The target is a SpoIIAA-like protein from Salinimicrobium.

Target sequence: MSHFQSSLNLPFTTFYFYENYVVSEPHEGIVIGDSEIDQIREICATHYSNKKFVYISHRINNFSVNPMVYKKLGEMKNMVGFGVVSQKVSSLNMAAFEKNFSKAPFEMFLDLEKAKGWIQKILTS

Starting nanobody, numbered sequentially along the chain: DVQLVESGGGLVQPGGSLRLSCAASESISSSRLTAWYRQGPGEQRELVAVIFKDGGPGYADSVKGRFTISRDNAKNMVYLLMSNLRPEDTAVYYCNRGYDSPWGQGTQVTVSS

Here is the predicted structure of the unmutated complex.
Amino acid sequence: MSHFQSSLNLPFTTFYFYENYVVSEPHEGIVIGDSEIDQIREICATHYSNKKFVYISHRINNFSVNPMVYKKLGEMKNMVGFGVVSQKVSSLNMAAFEKNFSKAPFEMFLDLEKAKGWIQKILTS
Amino acid sequence: DVQLVESGGGLVQPGGSLRLSCAASESISSSRLTAWYRQGPGEQRELVAVIFKDGGPGYADSVKGRFTISRDNAKNMVYLLMSNLRPEDTAVYYCNRGYDSPWGQGTQVTVSS
Repeated sequence: MSHFQSSLNLPFTTFYFYENYVVSEPHEGIVIGDSEIDQIREICATHYSNKKFVYISHRINNFSVNPMVYKKLGEMKNMVGFGVVSQKVSSLNMAAFEKNFSKAPFEMFLDLEKAKGWIQKILTS
Repeated sequence: DVQLVESGGGLVQPGGSLRLSCAASESISSSRLTAWYRQGPGEQRELVAVIFKDGGPGYADSVKGRFTISRDNAKNMVYLLMSNLRPEDTAVYYCNRGYDSPWGQGTQVTVSS
């Protein structure tokens, strides 16, 4: 993540902020639930304000997501896409299930470079 | 409508310390996170630290271990204690709560040998 504008280390994730997208790397063993999603929404709203952005979950570690959090995340009108990046089959299968709960465009990728290509397409649509 | 005012900046030598203050016109504990950003000459604003209403603090890699953000709800204040300051910490520091509210004037921190 050598080209980001800002980083932010939280107890449950590390964020890397770019101009039009943010990469989140959740920590080992955490659960993303209501408290965590509220913090994610608050910091993304602070950083991006009303600017369109894409959220990328870069899933390096083992963690859990309560899929109902996607309802709250979908309330952010300027989050125009949600991407999951992982090389683990189990993580991608979990993401495929989570996709059913997302109102925003939601896609899965094997690497960050493919996700960046998608980010450019969704921001220009 | 919360108005945020930054103060506490100044000139300090490398290795020195400063405490910045963010004063709010309304209770901070009842609403939202407070974030500190900084902007060096010719640079984009950089997120430095955050404190959540109900959570612990978060820090940028560039300042982790040197800066401490804290909150005093009774005084409607958020503080940024900056220790072991370096010339690259020279910037105008801003606090913000993520609304469409305009940025304040900030407080200048200059670290010079």

Every gain, loss and neutral result reported here, like every structure, was estimated by computation rather than measured.

The first trial combined two changes to the nanobody, Arg32Asn in CDR1 and Gly58Ala in CDR2. Arg32 had formed a salt bridge with the target's Glu42, while Gly58 lay lightly against target residues Leu8, Asn9 and Leu10. The variant was far inferior to the starting design by the score, and no reliable binding pose emerged. Losing the charge pair or crowding the target strand could each have been responsible.

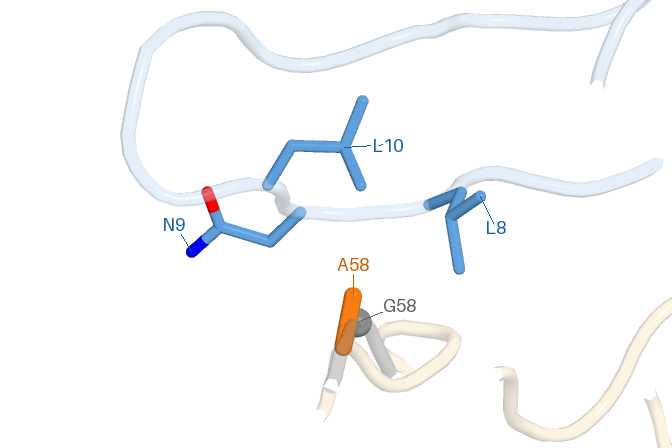
Gly58Ala beside target Leu8, Asn9 and Leu10, with the old side chain gray, the new one orange and target residues blue. Here and below, any dashes link polar atoms that lie close in one sampled model; only those that persist from model to model count as bonds in the text.

The second trial made Gly58Arg alone, at the same glancing contact with the target strand. By the score it was far inferior, and the nanobody could not be placed with confidence. Glycine has no side chain and allows unusual backbone angles, so arginine may have been too bulky or too restrictive here.

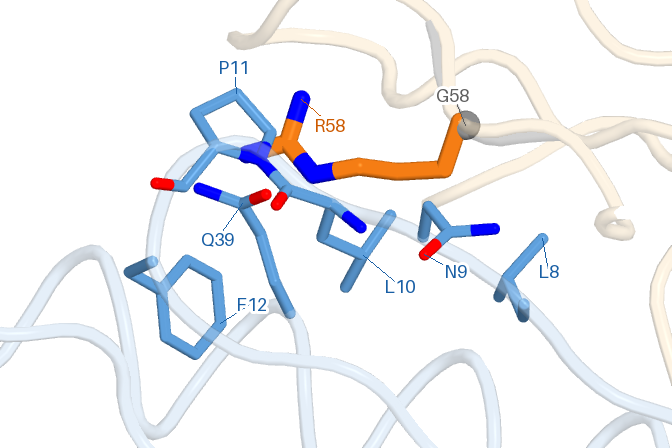
Gly58Arg laid onto the earlier pose, near target Leu8 to Phe12 and Gln39.

Next, Gly58Asp put a shorter, negatively charged residue beside target Leu8, Asn9 and Leu10. This too scored as far inferior, with no dependable pose. Since both charges had fared badly, limited room or backbone geometry seemed a likelier cause than the sign of the charge. The starting design remained the working design.

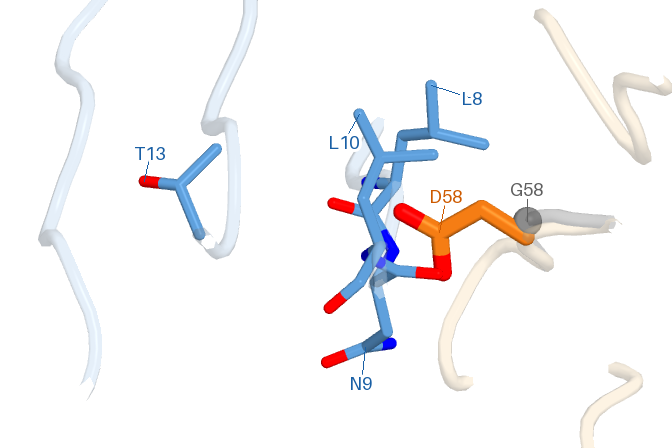
Gly58Asp laid onto the earlier pose, near target Leu8, Asn9, Leu10 and Thr13.

Tyr59Pro changed the neighbouring CDR2 residue, whose backbone was hydrogen-bonded to the target's Asn9. The score ranked it far inferior, and the predicted pose was uncertain. Proline lacks a backbone NH and bends poorly into an extended strand, so it probably disrupted this pairing.

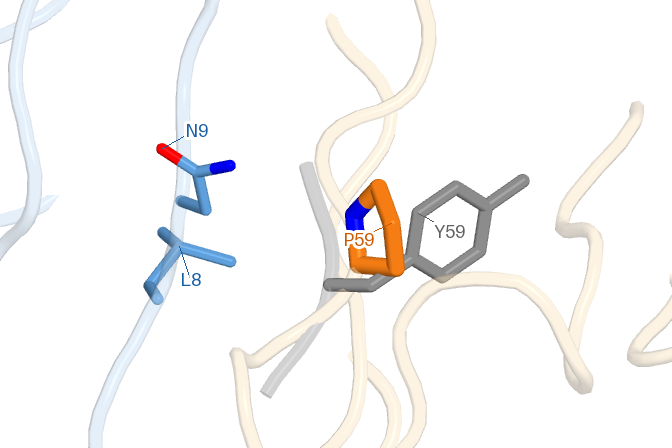
Tyr59Pro beside target Leu8 and Asn9.

Tyr59Phe removed only the hydroxyl from the same residue, which met target Asn9 through its main chain. The result was far superior by the score and became the working design. The bonds to Asn9 persisted, the nanobody's Leu33 gained a backbone hydrogen bond with target Glu42, and its Tyr37 stopped resting on target Thr46. Phenylalanine suits a strand and keeps the ring, but these small shifts did not clearly explain so large a gain.

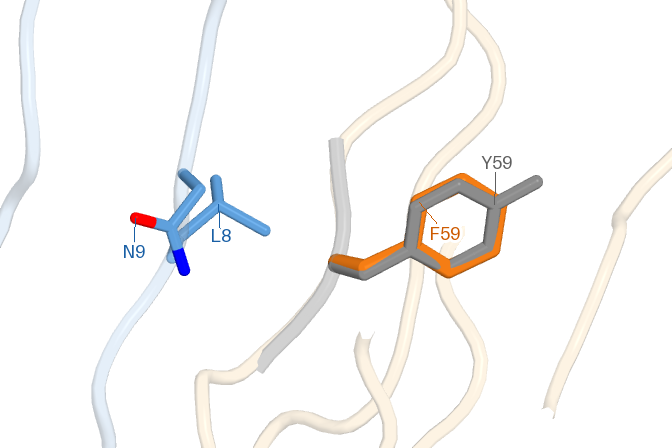
Tyr59Phe beside target Leu8 and Asn9.

Leu33Thr and Gly58Val were then tried together. Leu33, in CDR1, had sat against Glu42, Ile43 and Thr46 on a target helix, and Gly58 still skirted the strand. The pair proved far inferior by the score and yielded no trustworthy pose. A branched valine at position 58 fitted the earlier pattern, although a contribution from Thr33 could not be excluded.

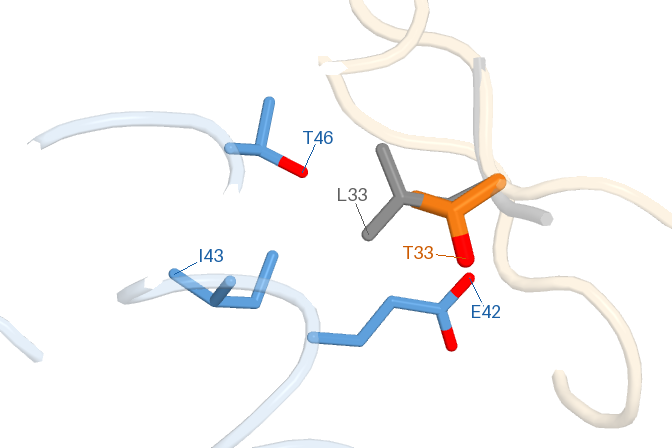
Leu33Thr laid onto the earlier pose, near target Glu42, Ile43 and Thr46.

Phe52Ser replaced a CDR2 ring that lay between the target's strand residue Leu10 and its helix residues Gln39, Glu42 and Ile43. Against the working design it scored as far inferior, without a convincing pose. A small, polar serine presumably left this partly hydrophobic surface uncovered.

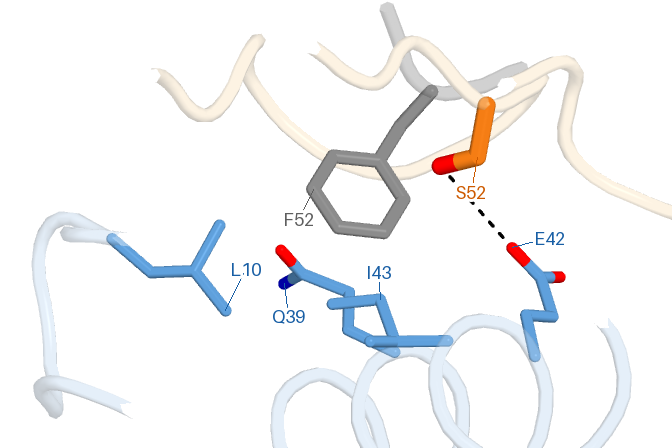
Phe52Ser with target Leu10, Gln39, Glu42 and Ile43.

Pro57Thr altered a CDR2 residue that only grazed target Asn9, Leu10 and Pro11. It was superior by the score and was carried forward with Phe59. Threonine made the same faint contacts, so the interface offered no direct explanation. Possibly a residue that favors extended backbone helped the adjoining segment settle against the target strand.

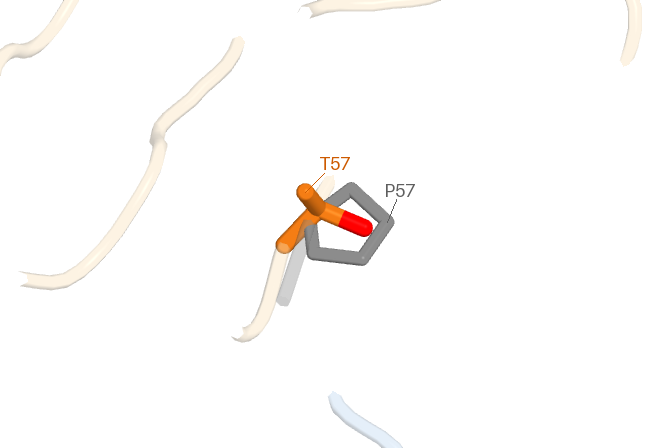
Pro57Thr, with no target residue close enough to be drawn.

Phe52Tyr added a hydroxyl to the ring nestled against target Leu10, Gln39, Glu42 and Ile43. By the score, this variant was far inferior. Tyrosine kept Leu10 and Gln39 and hydrogen-bonded to the backbone of the latter, but lost Glu42 and Ile43. The nanobody's Leu33 and Lys53 also lost backbone hydrogen bonds with Glu42. Accommodating the hydroxyl probably displaced the ring, so one new bond came at the cost of a broader fit.

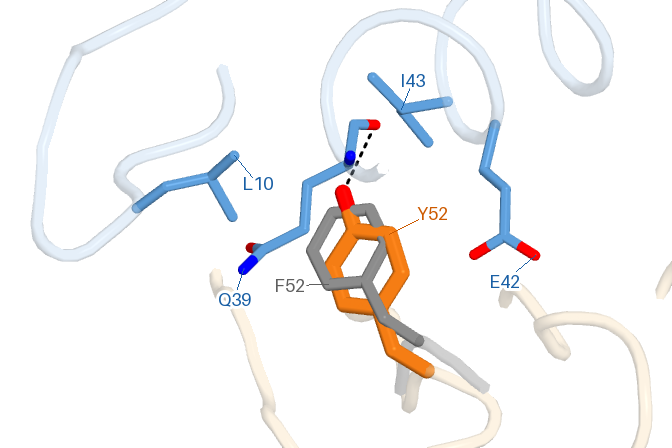
Phe52Tyr with target Leu10, Gln39, Glu42 and Ile43.

Phe52Leu offered those same target residues an aliphatic side chain in place of the ring. The score again placed the variant far inferior to the working design. Leucine held the helix contacts but no longer reached Leu10, and hydrogen bonds from the nanobody's Tyr37 to target His47 and from its Leu47 to target Ser6 disappeared. Hydrophobicity alone seemed insufficient, since the site apparently needed a shape spanning both strand and helix.

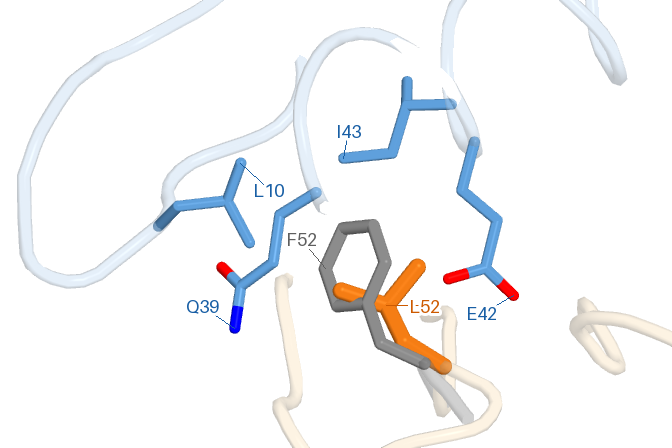
Phe52Leu with target Leu10, Gln39, Glu42 and Ile43.

In CDR3, Tyr99Ile changed a residue that leaned on target Ala45 and shared a backbone hydrogen bond with target Ser49. The two designs were about level by the score, and Tyr99 stayed. Isoleucine rested on Ser49 instead, while the nanobody's Leu33 and Lys53 each gave up a contact with target Glu42. The aromatic ring here appeared dispensable.

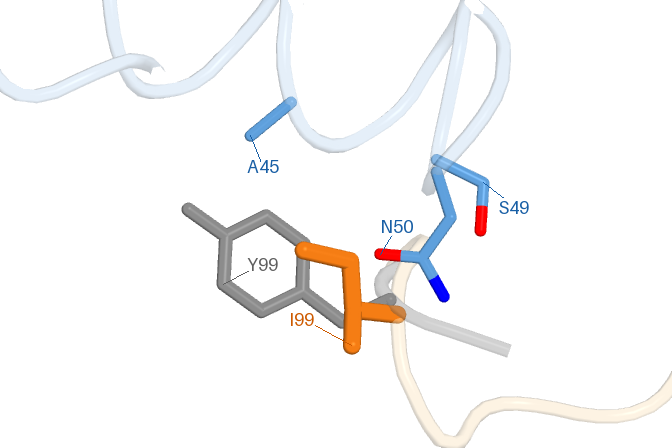
Tyr99Ile near target Ala45, Ser49 and Asn50.

The next trial paired Leu33Ile with Asp54Ser. Leu33 had touched target Glu42, Ile43 and Thr46, and Asp54, in CDR2, had hydrogen-bonded to target Gln39. The score was essentially unchanged, and neither change was kept. Ile33 retained packing on Glu42 and Ile43 but lost Thr46 and the backbone bond, while Ser54 preserved the bond to Gln39. Elsewhere, the nanobody's Gln44 bonded to target Gln5 and its Val50 met Ile43. Position 54 seemed able to serve without a negative charge.

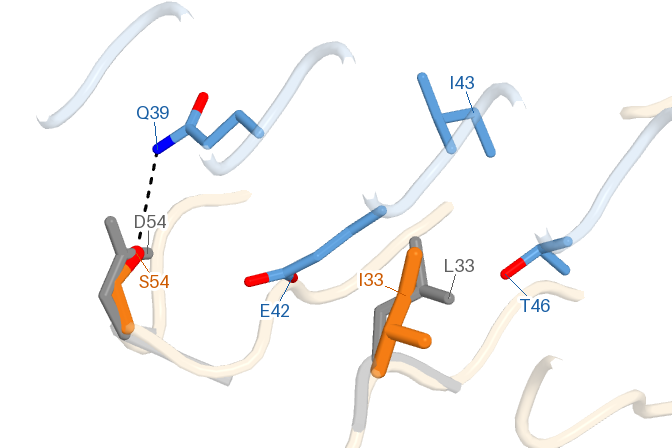
Leu33Ile and Asp54Ser with target Gln39, Glu42, Ile43 and Thr46.

Arg32Lys came together with Phe59Gly. By now Arg32 only brushed target Glu42, whereas Phe59 still paired with target Asn9 through its backbone. This combination was far inferior by the score. Lys32 made no stable contact, and Gly59 kept the Asn9 bonds. The nanobody's Asp61 gained packing on target Ser7, but its Lys64 left Asn9 and its Leu33 lost the bond with Glu42. Glycine may have loosened the paired segment, although the two changes could not be separated.

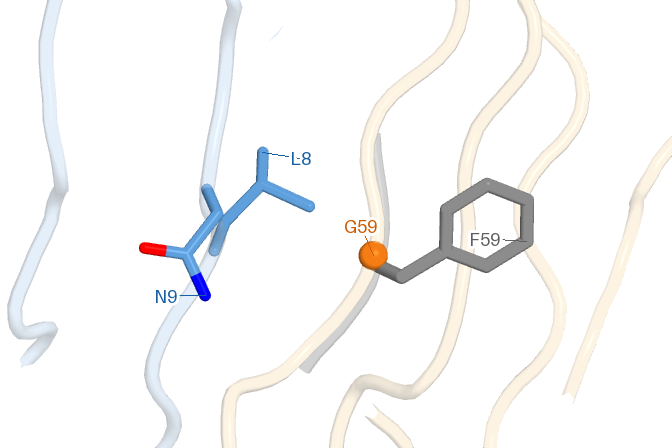
Phe59Gly beside target Leu8 and Asn9.

Leu33Pro placed a rigid residue where leucine had met target Glu42, Ile43 and Thr46. It was neither superior nor inferior to any clear degree by the score, so leucine remained. Proline touched only Glu42, but the nanobody's Lys53 formed a salt bridge with that residue, its Val50 reached Ile43 and its Gln44 bonded to target Gln5. These gains may have offset the lost packing.

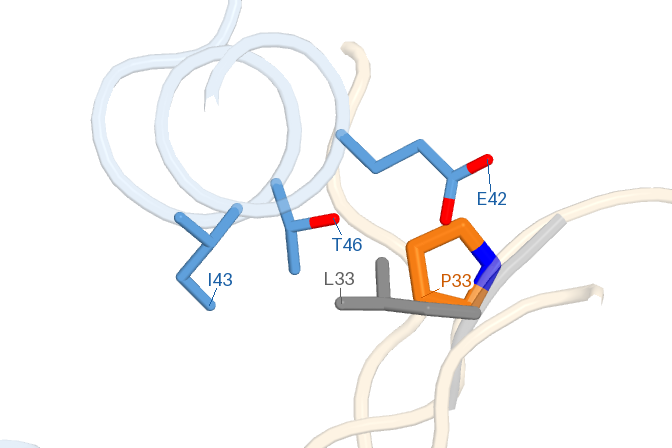
Leu33Pro with target Glu42, Ile43 and Thr46.

Gly58Arg was tried again, now flanked by Thr57 and Phe59, with glycine still just touching target Leu8, Asn9 and Leu10. As before, it scored as far inferior and gave no reliable pose. The new neighbours evidently had not made room for arginine.

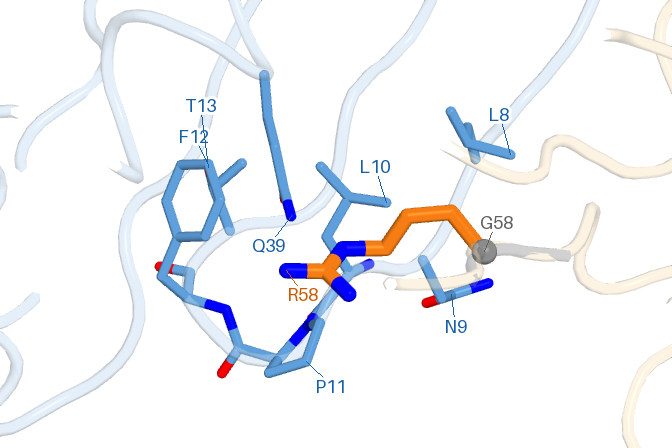
Gly58Arg laid onto the earlier pose, near target Leu8 to Thr13 and Gln39.

Leu33Ile then returned alongside Gly98Thr. Leu33 lay on target Glu42, Ile43 and Thr46, and Gly98, in CDR3, had only slight contact with target Ala45, Thr46 and Ser49. Superior by the score, this pair entered the working design. Ile33 packed against Glu42 and Ile43, the nanobody's Val50 against Ile43, and Thr98 against Ser49. The flanking Arg97 and Tyr99 both gained backbone hydrogen bonds with target Thr46. Threonine may have steadied CDR3 against the end of the helix. The earlier neutral result with Ile33 was consistent with that idea, but neither change was tested alone.

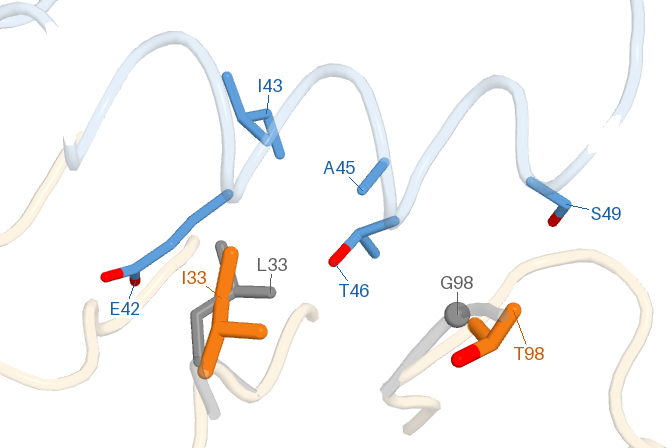
Leu33Ile and Gly98Thr with target Glu42, Ile43, Ala45, Thr46 and Ser49.

Phe52Tyr was next combined with Asp100Gln. Phe52 bridged target Leu10, Gln39, Glu42 and Ile43, while Asp100, in CDR3, touched target Ser49 and shared a backbone hydrogen bond with it. The score judged the variant far inferior, and its pose was unresolved. Tyr52 had already been costly alone, so little could be inferred about Gln100.

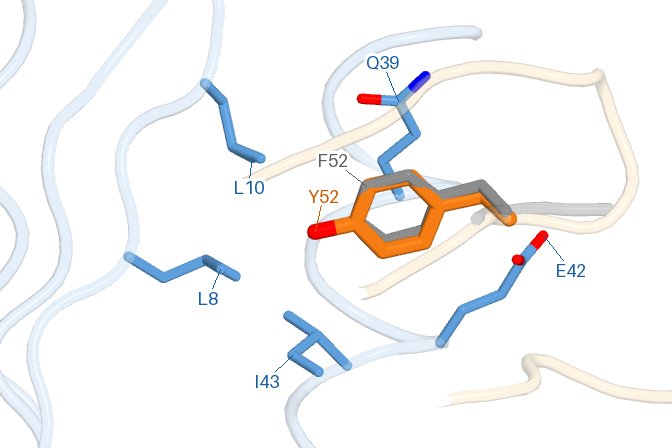
Phe52Tyr laid onto the earlier pose, near target Leu8, Leu10, Gln39, Glu42 and Ile43.

Phe52Arg and Thr98Asn changed the ring between the target's strand and helix, and the threonine resting on target Ser49. Together they were far inferior by the score, with no credible pose. A flexible, charged arginine was probably a poor match for target Leu10 and Ile43, though Asn98 may also have contributed.

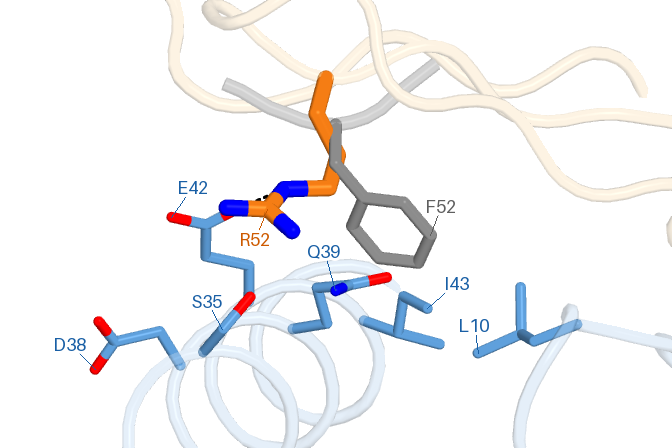
Phe52Arg near target Leu10, Ser35, Asp38, Gln39, Glu42 and Ile43.

The best design overall carried Leu33Ile, Pro57Thr, Tyr59Phe and Gly98Thr. It was far superior to the start by the score, and its interface was predicted with confidence.

Final sequence: DVQLVESGGGLVQPGGSLRLSCAASESISSSRITAWYRQGPGEQRELVAVIFKDGGTGFADSVKGRFTISRDNAKNMVYLLMSNLRPEDTAVYYCNRTYDSPWGQGTQVTVSS

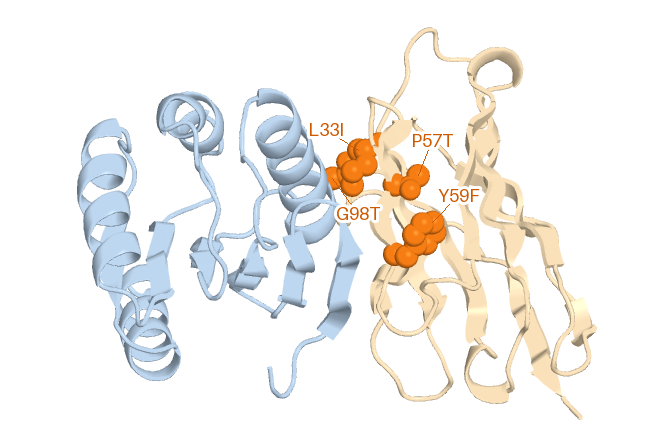
The final complex, with the target pale blue, the nanobody pale orange and side chains that differ from the start as orange spheres.

The predictions favor a binder that holds the target's strand and helix at once. Along the strand, the nanobody's Leu47, Asp61 and Phe59 made backbone hydrogen bonds with target Ser6, Ser7 and Asn9, respectively. This stretch did best with Thr57, Gly58 and Phe59. Nonpolar side chains covered the surface between strand and helix, with the nanobody's Leu47 and Val50 on target Leu8 and Ile43, and its Phe52 reaching from target Leu10 to the helix. Farther along, the nanobody's Tyr37 bonded to target His47, and CDR3, with threonine at 98, met target Thr46 and Ser49 largely through backbone bonds.

There was more latitude at nanobody position 33, which accepted leucine, isoleucine or proline, at 54, where aspartate or serine bonded to target Gln39, and at 99, which tolerated isoleucine. The predictions argue against adding a side chain at 58, placing proline or probably glycine at 59, and replacing Phe52, even with residues as similar as tyrosine or leucine.